# Mutating a minibinder against an EVE domain-containing protein

A lysine sits in the last helix of the target, flanked in sequence by a phenylalanine and an arginine. Its side chain has two kinds of chemistry to offer: a greasy hydrocarbon stem and a positively charged tip. The target, an EVE domain-containing protein from Verrucomicrobiota, was paired with a 64-residue minibinder.

Target sequence: MHSWLVKQEPETTLGKNSSRKKKTIWEGVHNYQARNFMRQMAKDDLVLFCHSGKAKELVRLAKVAKPAYPDPTAAEGDWSAFDLQAIKVLAQTVSLKKIKADPELQSMHLVRNSRLSVMPVDAKEFKRLLDLAQTSL

Starting binder: MRREEYEALLEEYMYLARKRSQGQDPDDWEGNDANLTPAEHRRLKELDRMLNEEERAEAARRAQ

Predicted structure:
């Protein structure tokens, strides 16, 4: 069973505690490794949402609402998108700096490959990140 | 605890967490538990506590 982490710019509605918009399409991913991970997702898989850019931090728990399908924004190439649905805002955000300093998280793609925007998180890493976020399910 | 025991508890936690998420309504997050039986809900809370205690114990050992 897999869990995931995705990163995107803070301007997305998933980066805000908004009660009105809870779903978004995850599209425009033109990285083969990220695409291949995305294609392994199943509906209802748990997803951690991380801001990229200046405020690099985990902010939200979400789930896969619709697994991988052809990316409607792709002009050419074999690219995929998926639908993400918000579950809850993390009780405390977890900065990338704190993640990189944590000895239990050194194997994460997030730590080892800064260009990857869609990545797997194993169960130990997922639980550890929720604990750091002071968030229970 | 032993590594195999820890990994089994963690796998059970993730199973129940994913099962709970299947029925989540964002407007009723705190009260929405329709996909877990009362026993499963109690088990999820117990697993969360046990895993947090083990992680804190491991962190304390590493700090020494």
């Amino acid at each position: 069973m897999h869990s995931w982490l995705v990163k995107q710019e803070p301007e997305t509605t998933l980066g805000k505690n908004s009660s009105r918009k809870k779903k978004t399409i995850w599209e425009g991913v033109h990285n083969y490794q990220a695409r291949n991970f995305m294609r392994q997702m199943a509906k209802d898989d748990l997803v951690l949402f991380c801001h990229s850019g200046k405020a690099k931090e985990l902010v939200r728990l979400a789930k896969v609402a619709k697994p991988a399908y052809p990316d409607p924004t792709a002009a050419e190439g074999d690219w995929s998108a998926f639908d993400l649905q918000a579950i809850k805002v993390l009780a405390q955000t977890v900065s990338l700096k704190k993640i990189k300093a944590d000895p239990e998280l050194q194997s994460m793609h997030l730590v080892r490959n800064s260009r990857l925007s869609v990545m797997p998180v194993d169960a130990k890493e997922f639980k550890r990140l929720l604990d750091l976020a002071q968030t229970s399910l | 605890m032993r590594r195999e025991e820890y990994e089994a508890l963690l796998e059970e936690y993730m199973y129940l967490a994913r099962k709970r998420s299947q029925g989540q309504d964002p407007d009723d997050w705190e009260g929405n538990d329709a996909n877990l039986t009362p026993a499963e809900h109690r088990r999820l809370k117990e697993l969360d506590r046990m895993l947090n205690e083990e992680e804190r114990a491991e962190a304390a050992r590493r700090a020494q």

All structures and binding effects described here were predicted by computation, and none was measured. The starting binder had no reliably modelled position on the target. Each variant was made from the best design so far and compared with it. Mutations always refer to the binder.

## p.Glu55His

Computed binding went down with p.Glu55His. This mutation removed a negative charge from the binder's second helix, but neither version docked convincingly, so no contact could account for the drop.

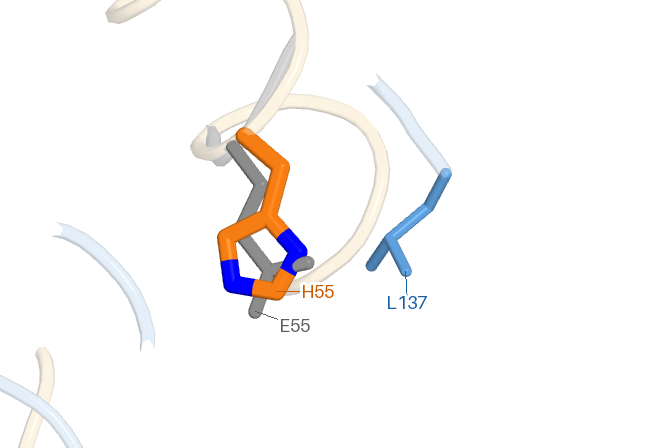
p.Glu55His near target Leu137, with the old binder laid onto the new pose; in close-ups the old side chain is gray, the new one orange and target residues blue. Dashes in these pictures mark polar contacts in a single prediction; a bond that most other predictions lack is treated as absent in the text.

## p.Ala17Arg

The p.Ala17Arg variant was inferior by the score. A long, positive side chain replaced a methyl group in the first helix. The binder's placement remained uncertain, leaving no dependable contacts to interpret.

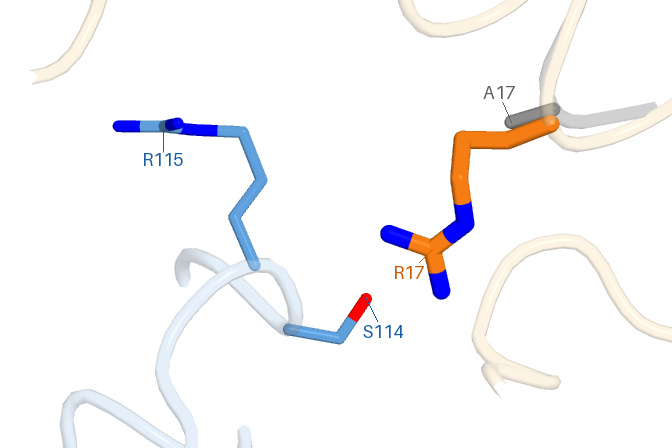
p.Ala17Arg with target Ser114 and Arg115, the old binder laid onto the new pose.

## p.Arg18Leu/p.Arg62Asn

Together, p.Arg18Leu/p.Arg62Asn were predicted to impair binding. Each helix lost an arginine, and there was still no trustworthy pose. Neither mutation was tried alone, so their effects could not be separated.

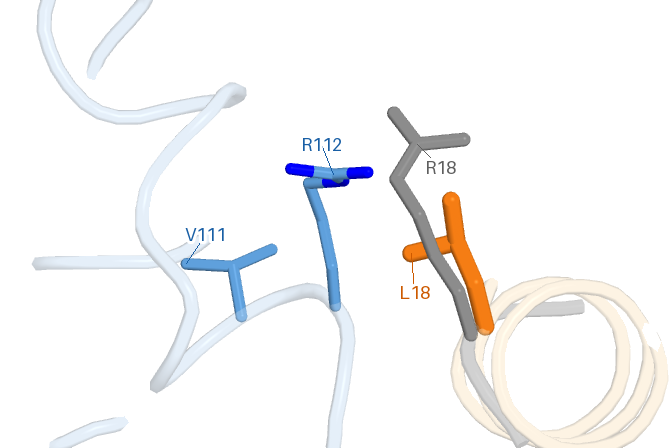
p.Arg18Leu with target Val111 and Arg112, the old binder laid onto the new pose.

## p.Ala17Leu

With p.Ala17Leu, computed binding went up, and the variant became the best design so far. The binder now took a definite position, with Leu17 resting against target Leu46, Phe126 and Leu137. These residues come from a strand, a helix and the chain's tail, and together form a hydrophobic patch. Leucine probably provided an anchor that alanine was too short, and arginine too polar, to supply.

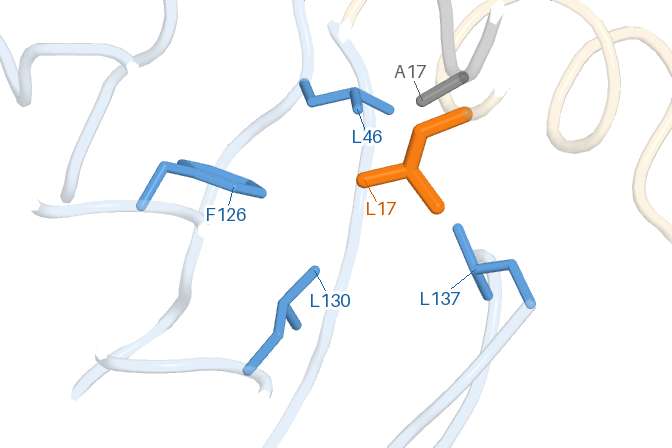
p.Ala17Leu with target Leu46, Phe126, Leu130 and Leu137.

## p.Leu51Asp

The p.Leu51Asp variant was far inferior by the score. Leu51, in the second helix, had leaned on target Lys127; with aspartate, the binder no longer docked reliably. An acid beside a lysine can look attractive, but leucine was probably covering the lysine's hydrocarbon stem. Aspartate would give up that packing and might also be repelled by target Asp131.

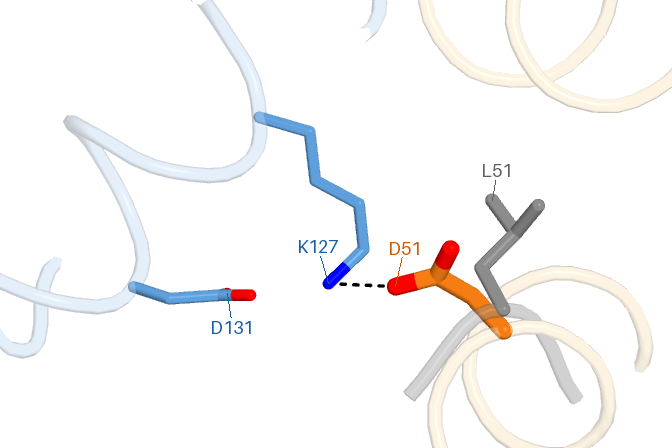
p.Leu51Asp with target Lys127 and Asp131.

## p.Ser21Val

The mutation p.Ser21Val was predicted to improve binding and was kept. Ser21, in the first helix, had only grazed target Leu46, Lys63 and Ile87. Val21 packed against Lys63 and Ile87 and made a backbone hydrogen bond to Lys63. Elsewhere, binder Gly23 gained a backbone hydrogen bond to target Asp44, while binder Trp29 lost contact with target Lys88. A compact nonpolar group apparently filled this spot better than a hydroxyl.

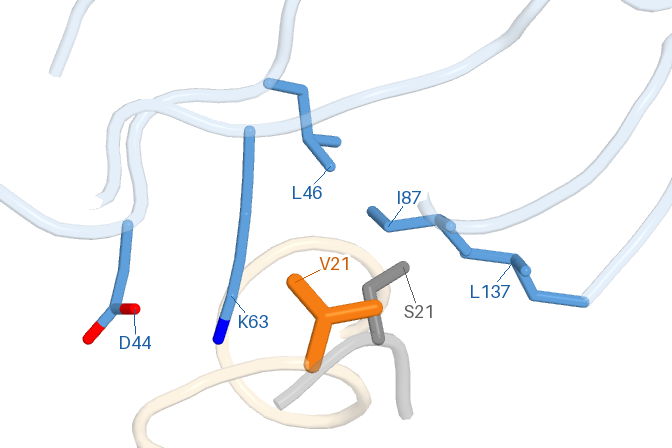
p.Ser21Val with target Asp44, Leu46, Lys63, Ile87 and Leu137.

## p.Leu10Tyr

Computed binding was essentially unchanged by p.Leu10Tyr, so Leu10 stayed. Both side chains reached from the first helix to target Ala123, Lys124 and Lys127. Binder Val21 picked up a contact with target Leu137, and the bond from binder Gly23 to target Asp44 disappeared. Position 10 seemed to have room for a ring without any net benefit from it.

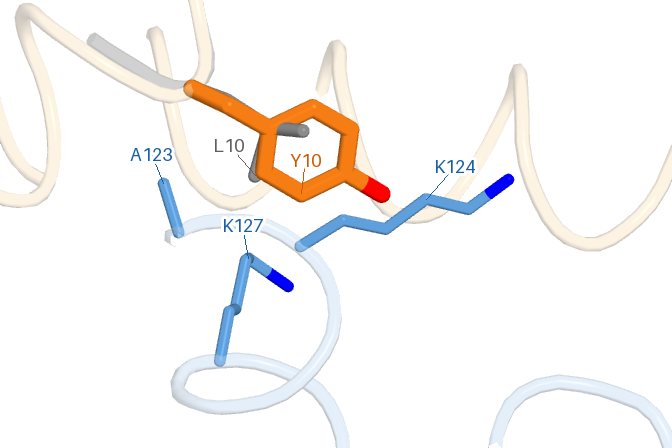
p.Leu10Tyr with target Ala123, Lys124 and Lys127.

## p.Gln22Tyr

The p.Gln22Tyr variant proved inferior by the score and was dropped. At the end of the first helix, glutamine and tyrosine both lay against target Asp44. A bulky ring may suit this charged spot less well than a flexible chain, but the contacts showed no difference.

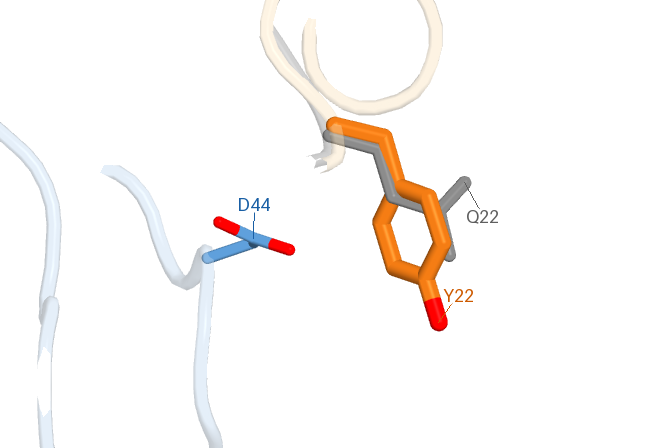
p.Gln22Tyr with target Asp44.

## p.Asn52Thr

Computed binding fell sharply with p.Asn52Thr. Asn52, in the second helix, had hydrogen-bonded to target Lys127, and the threonine variant had no dependable pose. Threonine can also form hydrogen bonds, but it branches at its first side-chain carbon. That shape may have crowded the contact or strained the helix.

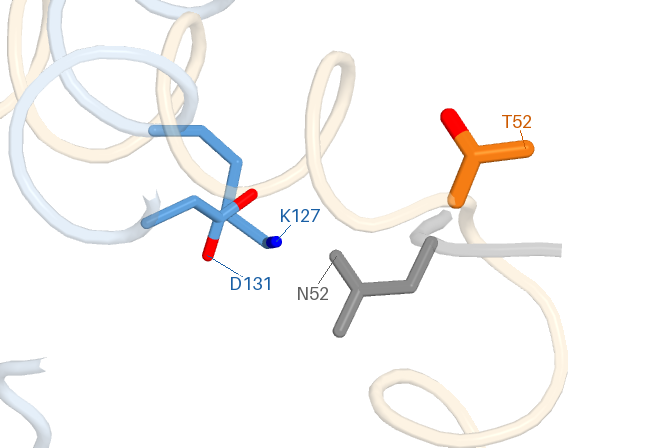
p.Asn52Thr with target Lys127 and Asp131, the variant laid onto the earlier design's pose.

## p.Val21Leu

The p.Val21Leu mutation was predicted to impair binding greatly, and Val21 was retained. Leucine kept the backbone bond to target Lys63 and the contact with Ile87, but packed on Leu46 instead of Lys63. Binder Trp29 regained target Lys88, and binder Gly23 lost its bond to target Asp44. That bond had also vanished with p.Leu10Tyr at no net cost, so it was an unlikely sole cause. Leucine may simply have been too long for a space that fitted valine.

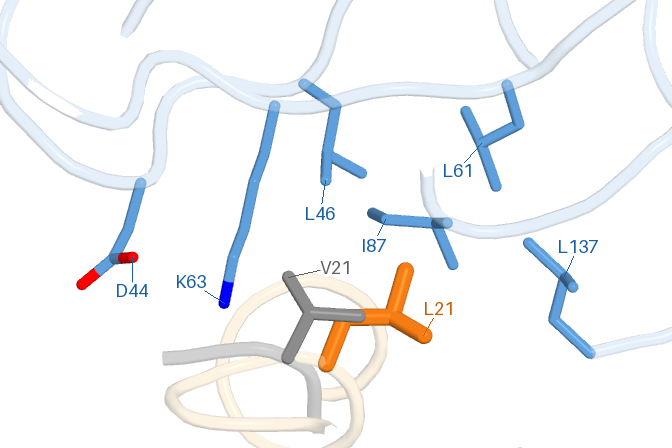
p.Val21Leu with target Asp44, Leu46, Leu61, Lys63, Ile87 and Leu137.

## p.Gln24Val

The p.Gln24Val variant was superior by the score and became the best design so far. In the loop after the first helix, Gln24 had made a backbone hydrogen bond to target Lys63. Val24 kept it and added another to target Gln85. Valine's side chain cannot hydrogen-bond, so it may have helped by restricting the loop to a shape that presented the backbone well.

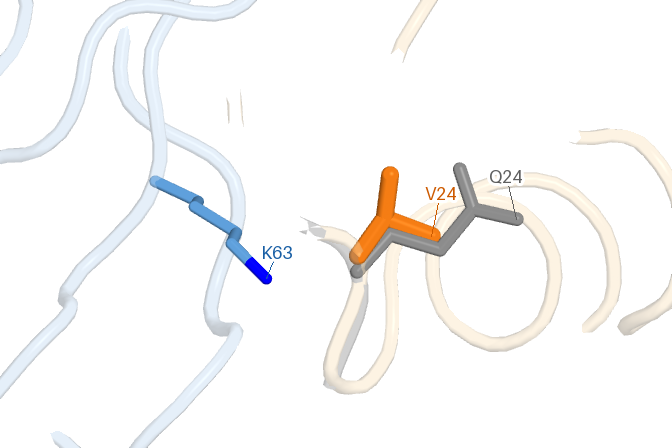
p.Gln24Val with target Lys63.

## p.Glu55His on the updated binder

This time p.Glu55His left computed binding about level, and it was not adopted. Glu55 had sat near the like charge of target Asp131, whereas His55 packed against target Arg128 and hydrogen-bonded to it. Binder Arg20 gained a bond to the backbone of target Leu137, but binder Val24 lost its backbone bond to target Lys63. The gains and the loss may have cancelled out.

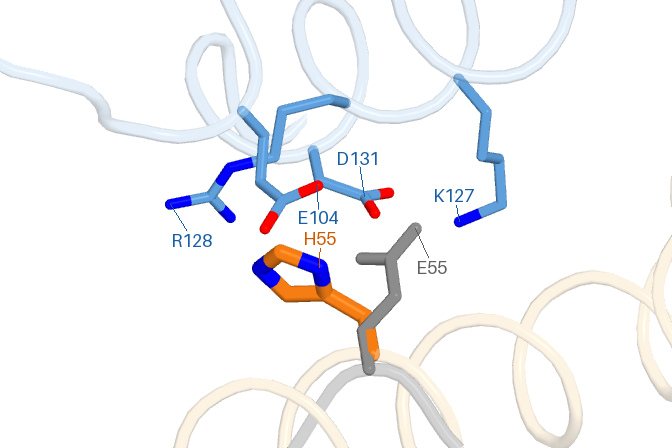
p.Glu55His with target Glu104, Lys127, Arg128 and Asp131.

## p.Arg20Lys

Binding was predicted to be impaired by p.Arg20Lys, so arginine remained. Arg20, in the first helix, had only brushed target Leu137; lysine packed against it and hydrogen-bonded to its backbone. Binder Val24 again lost its bond to target Lys63. The preceding variant had tolerated a similar trade, so the contacts did not fully explain this decline.

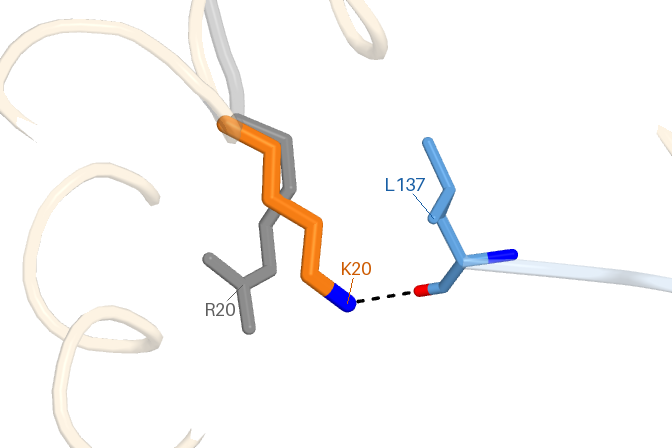
p.Arg20Lys with target Leu137.

## p.Gln22Glu

The p.Gln22Glu variant was comparable by the score, and Gln22 stayed. Glutamate lay against target Asp44 just as glutamine had. Binder Arg18 gained a hydrogen bond to the Asp44 backbone and a contact with target Asp45, perhaps offsetting the cost of bringing two acids together.

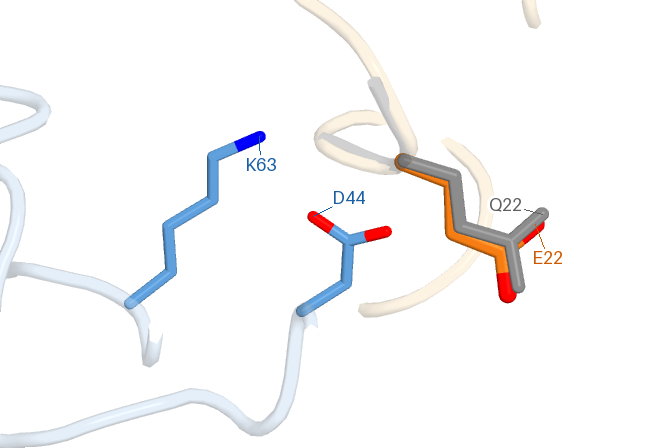
p.Gln22Glu with target Asp44 and Lys63.

## p.Leu17Thr

Computed binding went down steeply with p.Leu17Thr, and leucine was kept. Threonine still touched target Leu46 and Leu137, and binder Arg20 gained a bond to the Leu137 backbone. Touching the same partners does not mean covering them equally well, however. The shorter side chain probably left the hydrophobic patch underfilled while bringing a hydroxyl close to it.

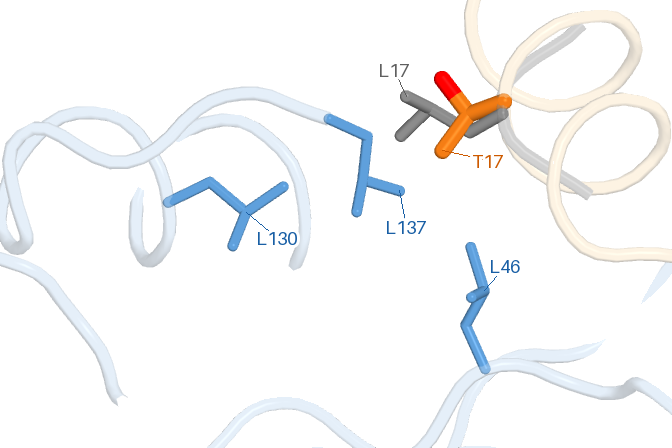
p.Leu17Thr with target Leu46, Leu130 and Leu137.

## p.Asn52Ser/p.Glu55His

The p.Asn52Ser/p.Glu55His variant was predicted to improve binding, and both mutations were kept. Asn52 had hydrogen-bonded to target Lys127, while Ser52 bonded to both Lys127 and Asp131. His55 removed the like-charge pairing with Asp131, packed against target Glu104 and Arg128, and hydrogen-bonded to Arg128. Binder Val24 also gained packing on target Ile87, and binder Asp48 a backbone bond to target Lys127.

Histidine alone had made little difference on this same background, so the gain appeared to require serine. Serine was never tried alone, leaving open whether it needed histidine. Its hydroxyl can both donate and accept hydrogen bonds, which suits a lysine and an aspartate side by side, and it lacks threonine's branch.

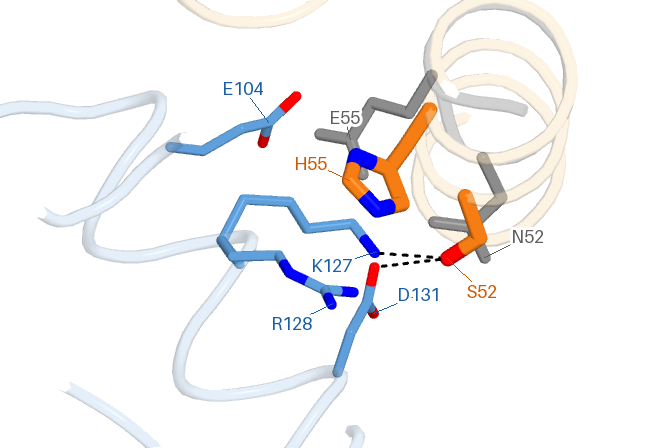
p.Asn52Ser/p.Glu55His with target Glu104, Lys127, Arg128 and Asp131.

## The best design overall

The best design carried p.Ala17Leu/p.Ser21Val/p.Gln24Val/p.Asn52Ser/p.Glu55His. It was far superior to the start by the score, and its interface was predicted with confidence.

Final binder: MRREEYEALLEEYMYLLRKRVQGVDPDDWEGNDANLTPAEHRRLKELDRMLSEEHRAEAARRAQ

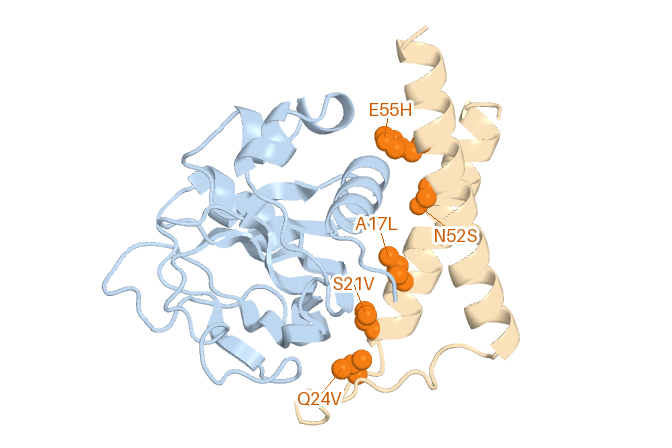
The whole final complex, with the target pale blue, the binder pale orange and side chains that differ from the start as orange spheres.

## What this target wants from a binder

Along the binder's first helix, the predictions favored closely fitted hydrophobic side chains: leucine at 17 against target Leu46 and Leu137, and the smaller valine at 21 against Leu46, Lys63 and Ile87. Valine was also preferred at loop position 24, beside target Ile87. In the final model, binder Leu10, Tyr13 and Met14 lined the target's last helix, and binder Arg18 formed a salt bridge with target Asp45.

On the second helix, the predictions favored surrounding target Lys127 with both kinds of chemistry: leucine at 51 for packing, and a small, unbranched polar residue at 52 that also reached Asp131. That serine was favored in combination with histidine at 55, facing target Arg128. Binder Asp48 and Glu58 made salt bridges to target Lys127 and Lys124 respectively, though neither position was varied.

The changes most strongly disfavored by the predictions were threonine at 17 or 52, leucine at 21 and aspartate at 51. Arginine at 17, lysine at 20 and tyrosine at 22 were also disfavored, while tyrosine at 10 and glutamate at 22 were merely tolerated. Throughout, a side chain's size and shape appeared to matter more than how many neighbours it touched.